A nanobody against bacterial phosphoribosylglycinamide formyltransferase

The starting design was a 121-residue nanobody that sat against a largely loop-built surface of bacterial phosphoribosylglycinamide formyltransferase, using all three CDRs and part of its framework. All structures here, and all gains, losses and ties, are computed estimates rather than measurements. Residues are numbered sequentially along each chain, not by an antibody scheme.

Target sequence: MVNLAVFASGNGSNFEALVDGAKAYQVKCLIVDQKDAYAIDRARKLNIPFYFIDRDQFQSRKDYESAILEILCHHQIEWIALAGYMRMIGQTLMKAYPNKIINIHPSLLPAFPGKHAIQDAYQSQVKKTGVTIFIIDEGIDTGKIISQRSIEIKENIKIEDLEKEIHQIEHELFSQTLNDLIGGKK

Starting nanobody: QVQLQESGGGLVQAGGSLRLSCAASGRISSSFVMGWFRQAPGTEREFVAAIVWGSGSAYYADSVKGRFTISIDKAKNTVYLQMNSLKPEDTAVYYCAAVDLDDSDAAQPYWGQGTQVTVSS

Predicted structure:
Amino acid sequence: MVNLAVFASGNGSNFEALVDGAKAYQVKCLIVDQKDAYAIDRARKLNIPFYFIDRDQFQSRKDYESAILEILCHHQIEWIALAGYMRMIGQTLMKAYPNKIINIHPSLLPAFPGKHAIQDAYQSQVKKTGVTIFIIDEGIDTGKIISQRSIEIKENIKIEDLEKEIHQIEHELFSQTLNDLIGGKK
Amino acid sequence: QVQLQESGGGLVQAGGSLRLSCAASGRISSSFVMGWFRQAPGTEREFVAAIVWGSGSAYYADSVKGRFTISIDKAKNTVYLQMNSLKPEDTAVYYCAAVDLDDSDAAQPYWGQGTQVTVSS
């Protein structure tokens, strides 16, 4: 059974979906960078250890990530899933988990890569958008796309309904991709 | 198959202007999204601007809004990035990118080789 840590900054709906869909992995802990993140409430209900690590308490990103790494080592973490985590991942975590940090984005990357991806696609009158799962990598090349799922943007859809459809795809695709990636290869 | 070739990079003084071009070889359909990313040494690749080929709808990173304008010339199969009011922090290698949203394998984007933009103070 492969040990997964989940990082989140806010609502944590993808964190909960990763727990619910786990087959080849086990979610061992949640790392949050916001004291009031609703993801903490989800972790309590799911009986999953959580850790709030305040970036503002550290002089450098290296020291901040070193504190996180101690927790990850304690739980024998092998993979990291970024599930609405709003901070950049730096060298300390990248070097400790090469090709083991997975992120999710609500677009067909590289299209609409910003933090308003759903709204940008909606306003751009494209016929399709989707969800991308990718590995965070520091190589000369950008991160590796692992899977995508497209969705048609129906002509009269409201933005709120598109958001709900995208979030539902995220909840299904993230755990499916991790189960396939971990269960099919190491 | 689409190949992308950037041009127009160079050295310019702060406050100046530069226009980048990205010429595409191959068929560009209305479902393509084309745009620009940039990468400075020691940093991650950063989104700059993009445009939907069919609709002409454009979107921008917050750091360049009001200063940069993306446009297309369908007859030349080319995307332009007009960069005005340039700042030293705009110094980077600028990469053209394209993806076809109707392609069943949208995970296969096209990338150019990059063009250097250097803004001196």

The nanobody's V33, F37, F47, V99 and P109 covered a nonpolar target patch formed by P110, A111 and P113, while its framework residue E44 reached target M88. CDR2 lay along target F112, S124 and V126, and CDR3 extended to target L108, V126 and Q148. All swaps below were made in the nanobody.

The first step swapped V to Y at position 52, V to S at 99 and D to W at 102. V52 had rested on target V126, V99 had covered target P110 and A111, and D102 had grazed target K128. The modelled interface deteriorated sharply, and the variant could not be placed reliably. Crowding at 52 or lost nonpolar contact at 99 could each have contributed.

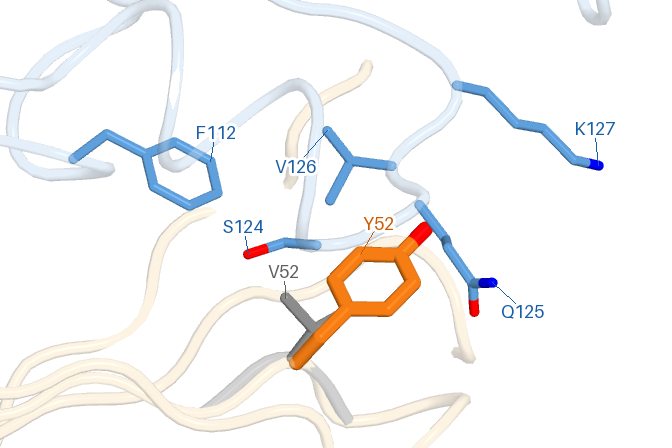
V to Y at 52, overlaid on the earlier pose near target F112, S124 and V126, with the old side chain gray, the new one orange and target residues blue. The close-ups each come from a single predicted structure, whose polar contacts are dashed; the text goes by what most predictions agree on, which may be fewer bonds.

Again from the starting design came S to T at position 57 and D to L at 102. S57 had been hydrogen-bonded to target S124, and D102 lay at the edge of target K128. Predicted affinity was far lower, with no dependable pose. Threonine adds a branch and leucine removes a charge near a lysine, but which mattered was unclear.

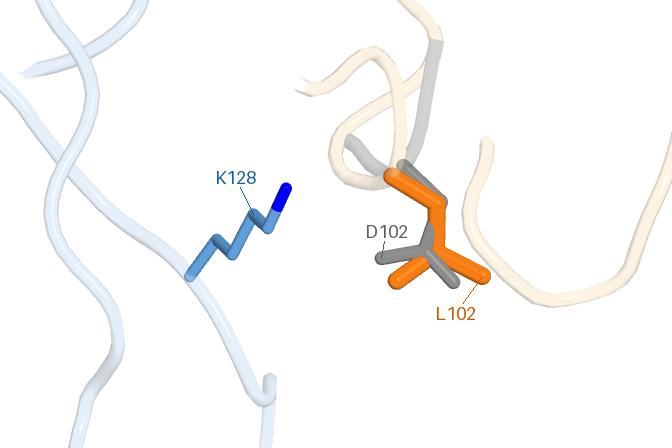
D to L at 102, beside target K128.

The next step combined S to D at position 55, V to T at 99 and P to K at 109. S55 had formed a hydrogen bond with the backbone of target S124, while V99 and P109 both touched target P110. The modelled interaction got much weaker and its geometry became uncertain. Polar groups brought against a nonpolar patch were one plausible cause.

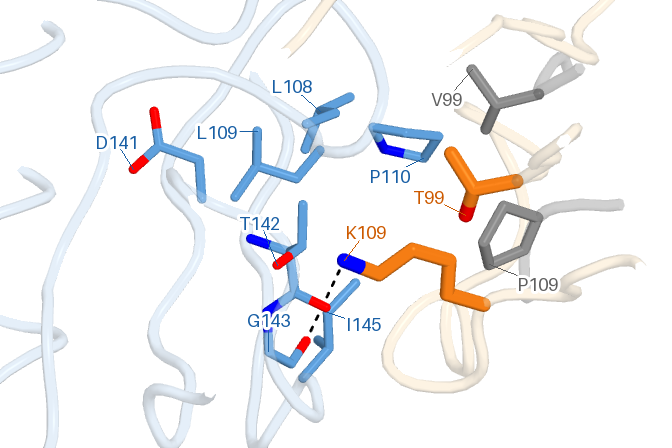
P to K at 109 and V to T at 99, near target L108, P110 and I145.

V to I at position 52 was tried with A to L at 106 and Q to E at 108. V52 had leaned on target V126, A106 had brushed target Q148, and Q108 had no lasting partner. This variant was far inferior by the score and had no trustworthy placement. Even isoleucine's extra carbon may have been too much at 52, although the other swaps could equally have been responsible.

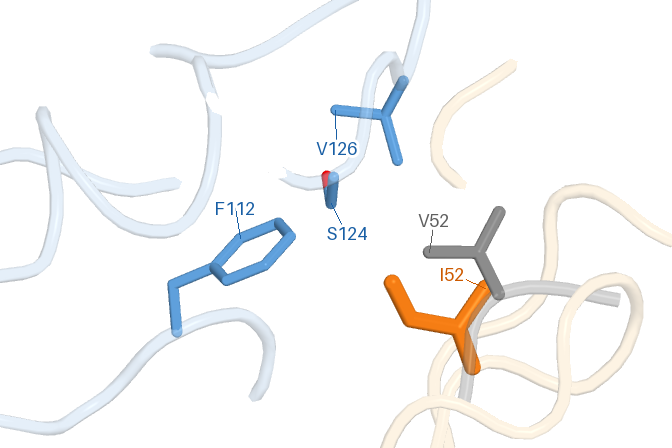
V to I at 52, near target F112, S124 and V126.

Next came S to N at position 55 and A to G at 107. The serine had bonded to the backbone of target S124, and the alanine's own backbone to target Q148. The modelled interface improved, making this the best design so far. N55 kept the bond to S124, while G107 had no steady contact in this model. Asparagine may have offered better bonding geometry, or glycine a more relaxed loop.

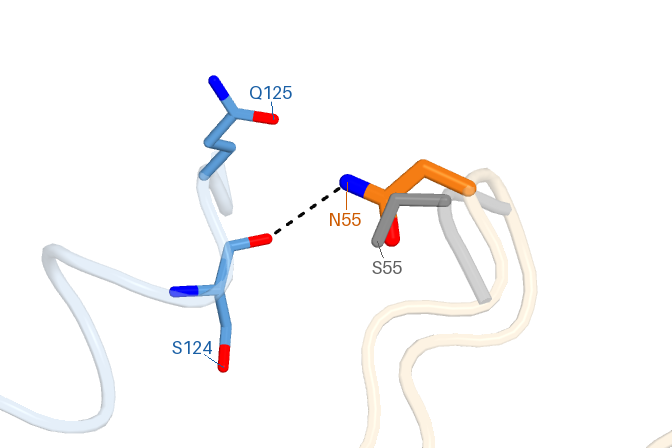
S to N at 55, beside target S124 and Q125.

On that background, a step swapped N to R at position 55 and P to L at 109, residues that had met the target's S124 backbone and P110 respectively. Predicted affinity was much lower, and no convincing pose emerged. Both replacements were larger, so either may have outgrown its space.

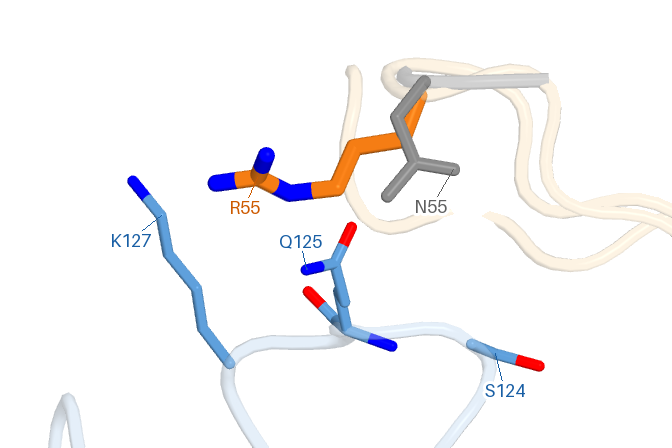
N to R at 55, overlaid on the earlier pose near target S124, Q125 and K127.

P to A at position 109 was then made alone, replacing the ring that had lain against target P110. The modelled interaction got stronger, and the swap was carried forward. A109 still touched P110. A methyl group apparently sufficed there, and removing proline's constraint may have let the end of CDR3 settle better.

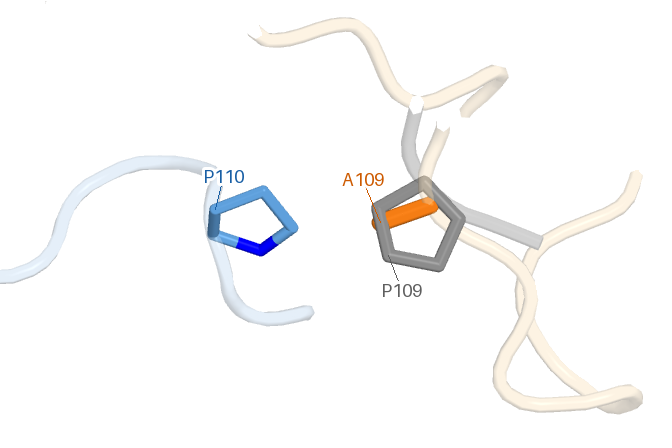
P to A at 109, against target P110.

The following step brought A to Y at position 97, V to W at 99 and D to H at 105. A97 had no regular target contact, V99 sat over target P110 and A111, and D105 only skimmed target Q148. The modelled interface deteriorated badly, leaving the binding mode unresolved. Two large aromatic rings at the base of CDR3 may have obstructed the fit.

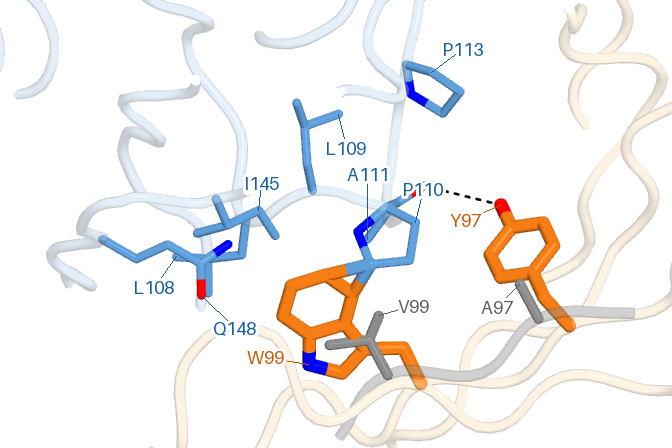
V to W at 99 and A to Y at 97, near target P110, A111 and P113.

Another step made V to L at position 52, D to E at 102 and S to N at 104. V52 had contacted target V126, whereas D102 and S104 were just within reach of target K128 and S150. Conservative as these swaps were, the result was far inferior by the score and lacked a reliable pose. Every variant that enlarged residue 52 had fared this way, suggesting a tight site, though none changed it alone.

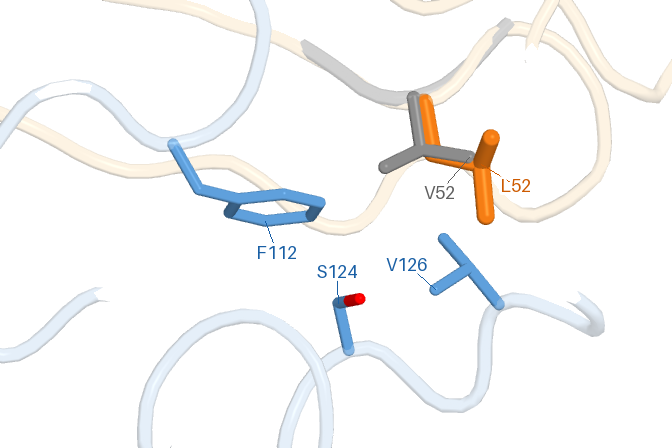
V to L at 52, near target F112, S124 and V126.

V to L at position 33 came with S to D at 57 and Y to K at 59. V33 had touched target A111 and S57 target S124. Y59, originally bonded to the backbone of target F112, by now only grazed target P113 and D120. Predicted affinity was far lower, and the nanobody found no clear placement. Added bulk at 33 or the new charges in CDR2 might have been the cause.

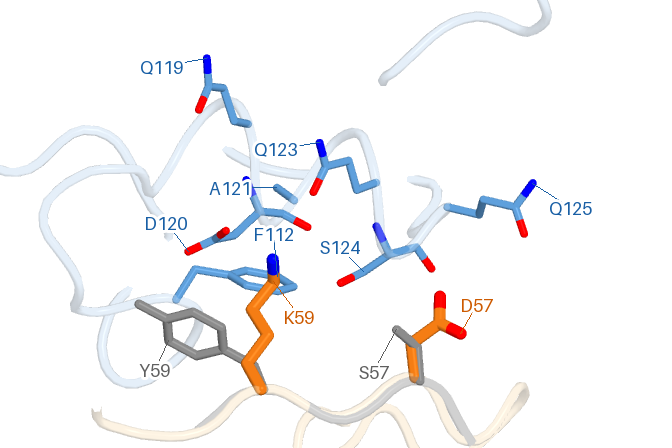
Y to K at 59 and S to D at 57, overlaid on the earlier pose near target F112, D120 and S124.

N to Y at position 55 replaced, on its own, the amide bonded to the backbone of target S124. The modelled interaction became much weaker, with no credible pose. This position seemed to need a compact hydrogen-bonding group, and tyrosine's hydroxyl probably sat too far out to serve.

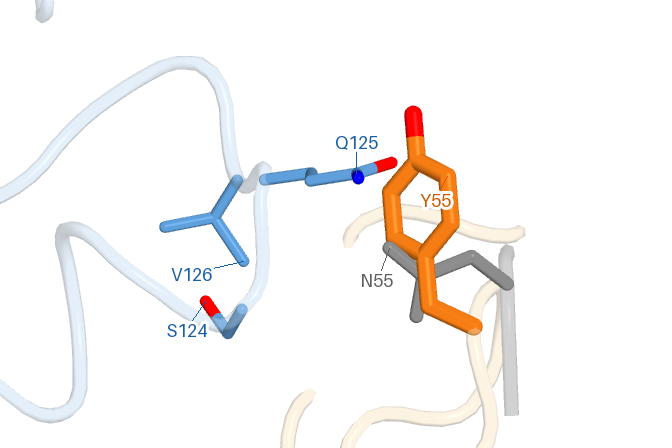
N to Y at 55, near target S124, Q125 and V126.

The next step joined S to A at position 57, Y to L at 59 and A to P at 106. S57 had rested against target S124, Y59 had marginal contact with target P113 and D120, and A106 had no consistent partner. The variant was superior by the score and became the best design so far. A57 stayed against S124, L59 settled on D120, and P106 met target Q148. Closer packing or a stiffer CDR3 may have helped, but no single swap could be credited.

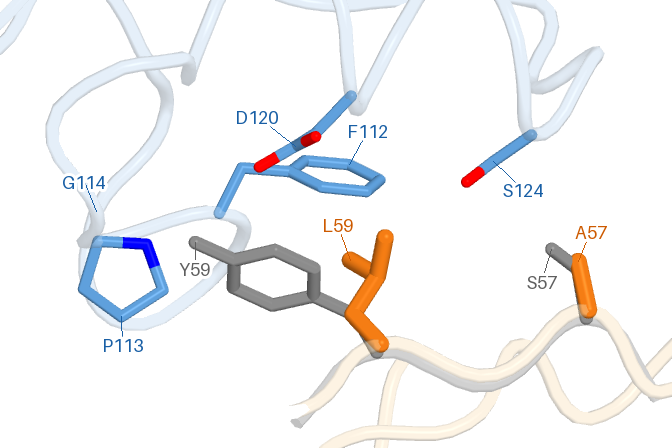
Y to L at 59 and S to A at 57, near target F112, D120 and S124.

From there came L to I at position 59, P to L at 106 and G to K at 107. L59 had touched target D120 and P106 target Q148, and the backbone of G107 was by then bonded to Q148. The modelled interface deteriorated. The old contacts survived, while I59 also reached target F112, L106 target S147 and K107 target L108. The contacts did not explain the loss, which may have reflected strain from replacing the loop's proline and glycine.

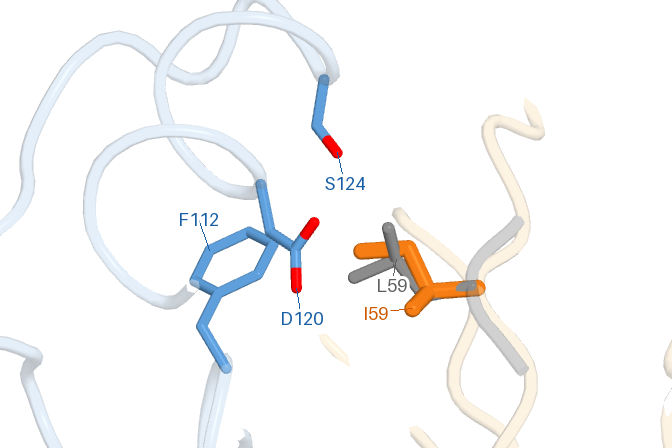
L to I at 59, near target F112, D120 and S124.

F to Y at position 32 and S to D at 104 changed residues with no persistent target contact. Predicted affinity was lower. Neither replacement engaged the target, so any effect was presumably indirect, perhaps from more negative charge in an already acidic CDR3.

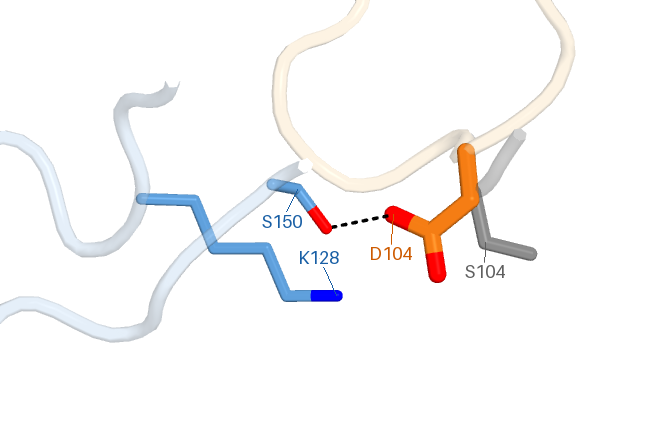
S to D at 104, near target K128 and S150.

A to K at position 57 altered only the small side chain beside target S124. The modelled interaction was about as strong as before, and alanine was retained. K57 kept the S124 contact and added a hydrogen bond to target Q125. That bond was probably too exposed to repay the cost of ordering a flexible lysine.

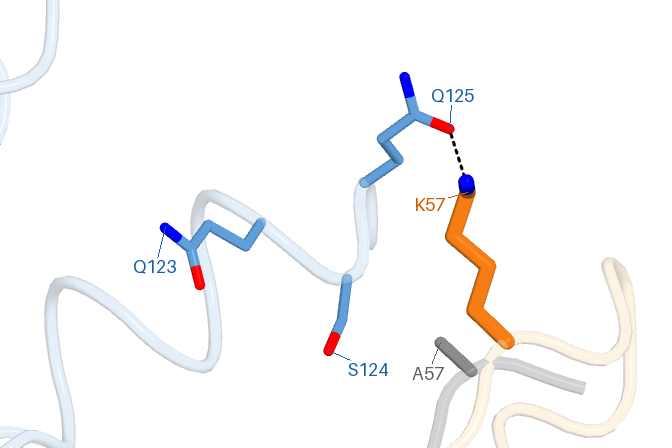
A to K at 57, near target Q123, S124 and Q125.

L to V at position 101 shortened the side chain that had bridged target L108 and V126. The modelled interface deteriorated severely, and the pose could no longer be trusted. With nothing else changed, this suggested that leucine's reach into that nonpolar site anchored CDR3.

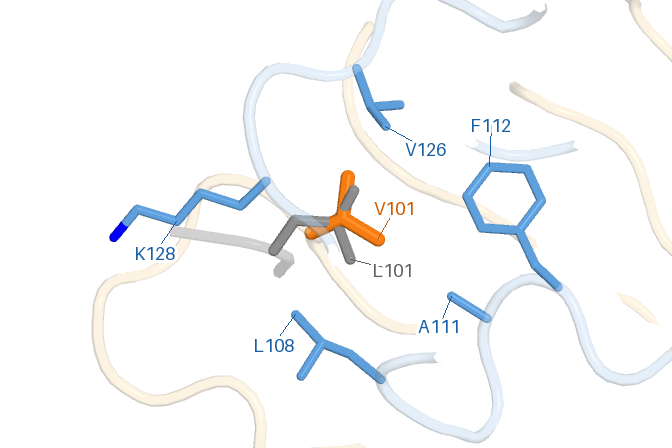
L to V at 101, near target L108, A111 and V126.

A further step swapped D to S at position 103, D to A at 105 and Q to L at 108. D105 had lightly brushed target Q148, and the other two had no stable contact. Predicted affinity was higher, and all three swaps were kept. None of the new residues steadily touched the target, so contacts did not account for the gain. Shedding two negative charges may have favored the loop's bound shape.

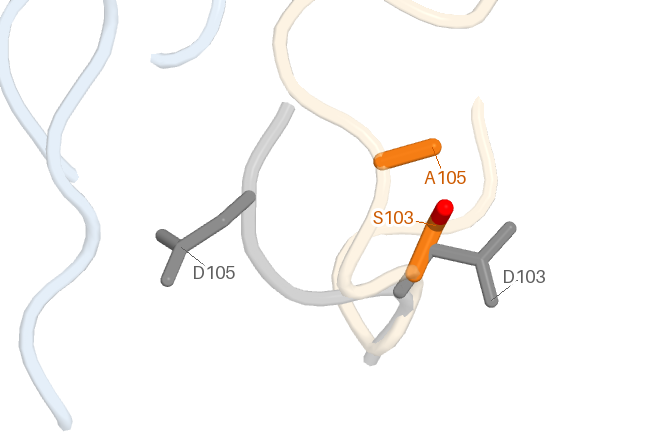
D to A at 105 and D to S at 103, with the old binder overlaid on the new pose and no target residue close enough to draw.

That variant was the best overall, far superior to the start by the score and with a confidently predicted interface. It carried N55, A57, L59, S103, A105, P106, G107, L108 and A109.

Final nanobody: QVQLQESGGGLVQAGGSLRLSCAASGRISSSFVMGWFRQAPGTEREFVAAIVWGNGAALYADSVKGRFTISIDKAKNTVYLQMNSLKPEDTAVYYCAAVDLDSSAPGLAYWGQGTQVTVSS

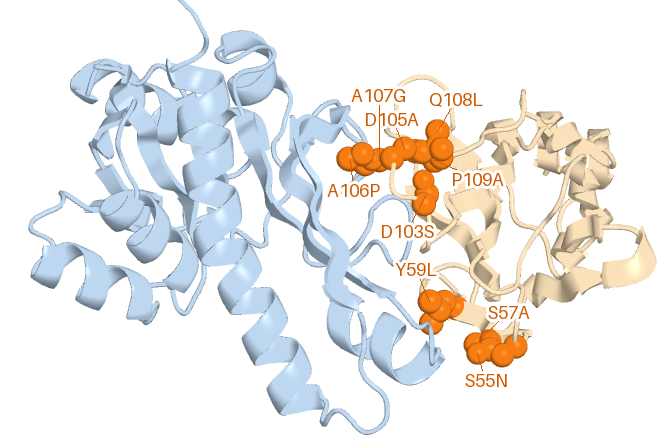
The final complex, with the target pale blue, the nanobody pale orange and the changed side chains as orange spheres.

Taken together, the predictions favored close-fitting nonpolar cover for the target's P110 to P113 stretch, supplied by nanobody V33, F37, F47, L59, V99, A109 and W111, with alanine preferred to proline at 109. Target L108 and V126 called for the reach of leucine at nanobody position 101, with V52 also meeting V126. The target's S124 backbone suited a compact, neutral hydrogen-bonding residue at 55, while 57 accepted alanine or lysine. At the margins, nanobody E44 met target M88, E138 and G139, and the backbone of G107 bonded to target Q148.

The clearest things to avoid were valine at nanobody position 101 and tyrosine at 55. Less certainly, since these swaps came only in combinations, the predictions disfavored enlarging 52, making 99 polar or bulky, putting long side chains at 109, and replacing D102. They leaned toward fewer acidic residues at 103 to 105, and gave no reward for extra contacts alone.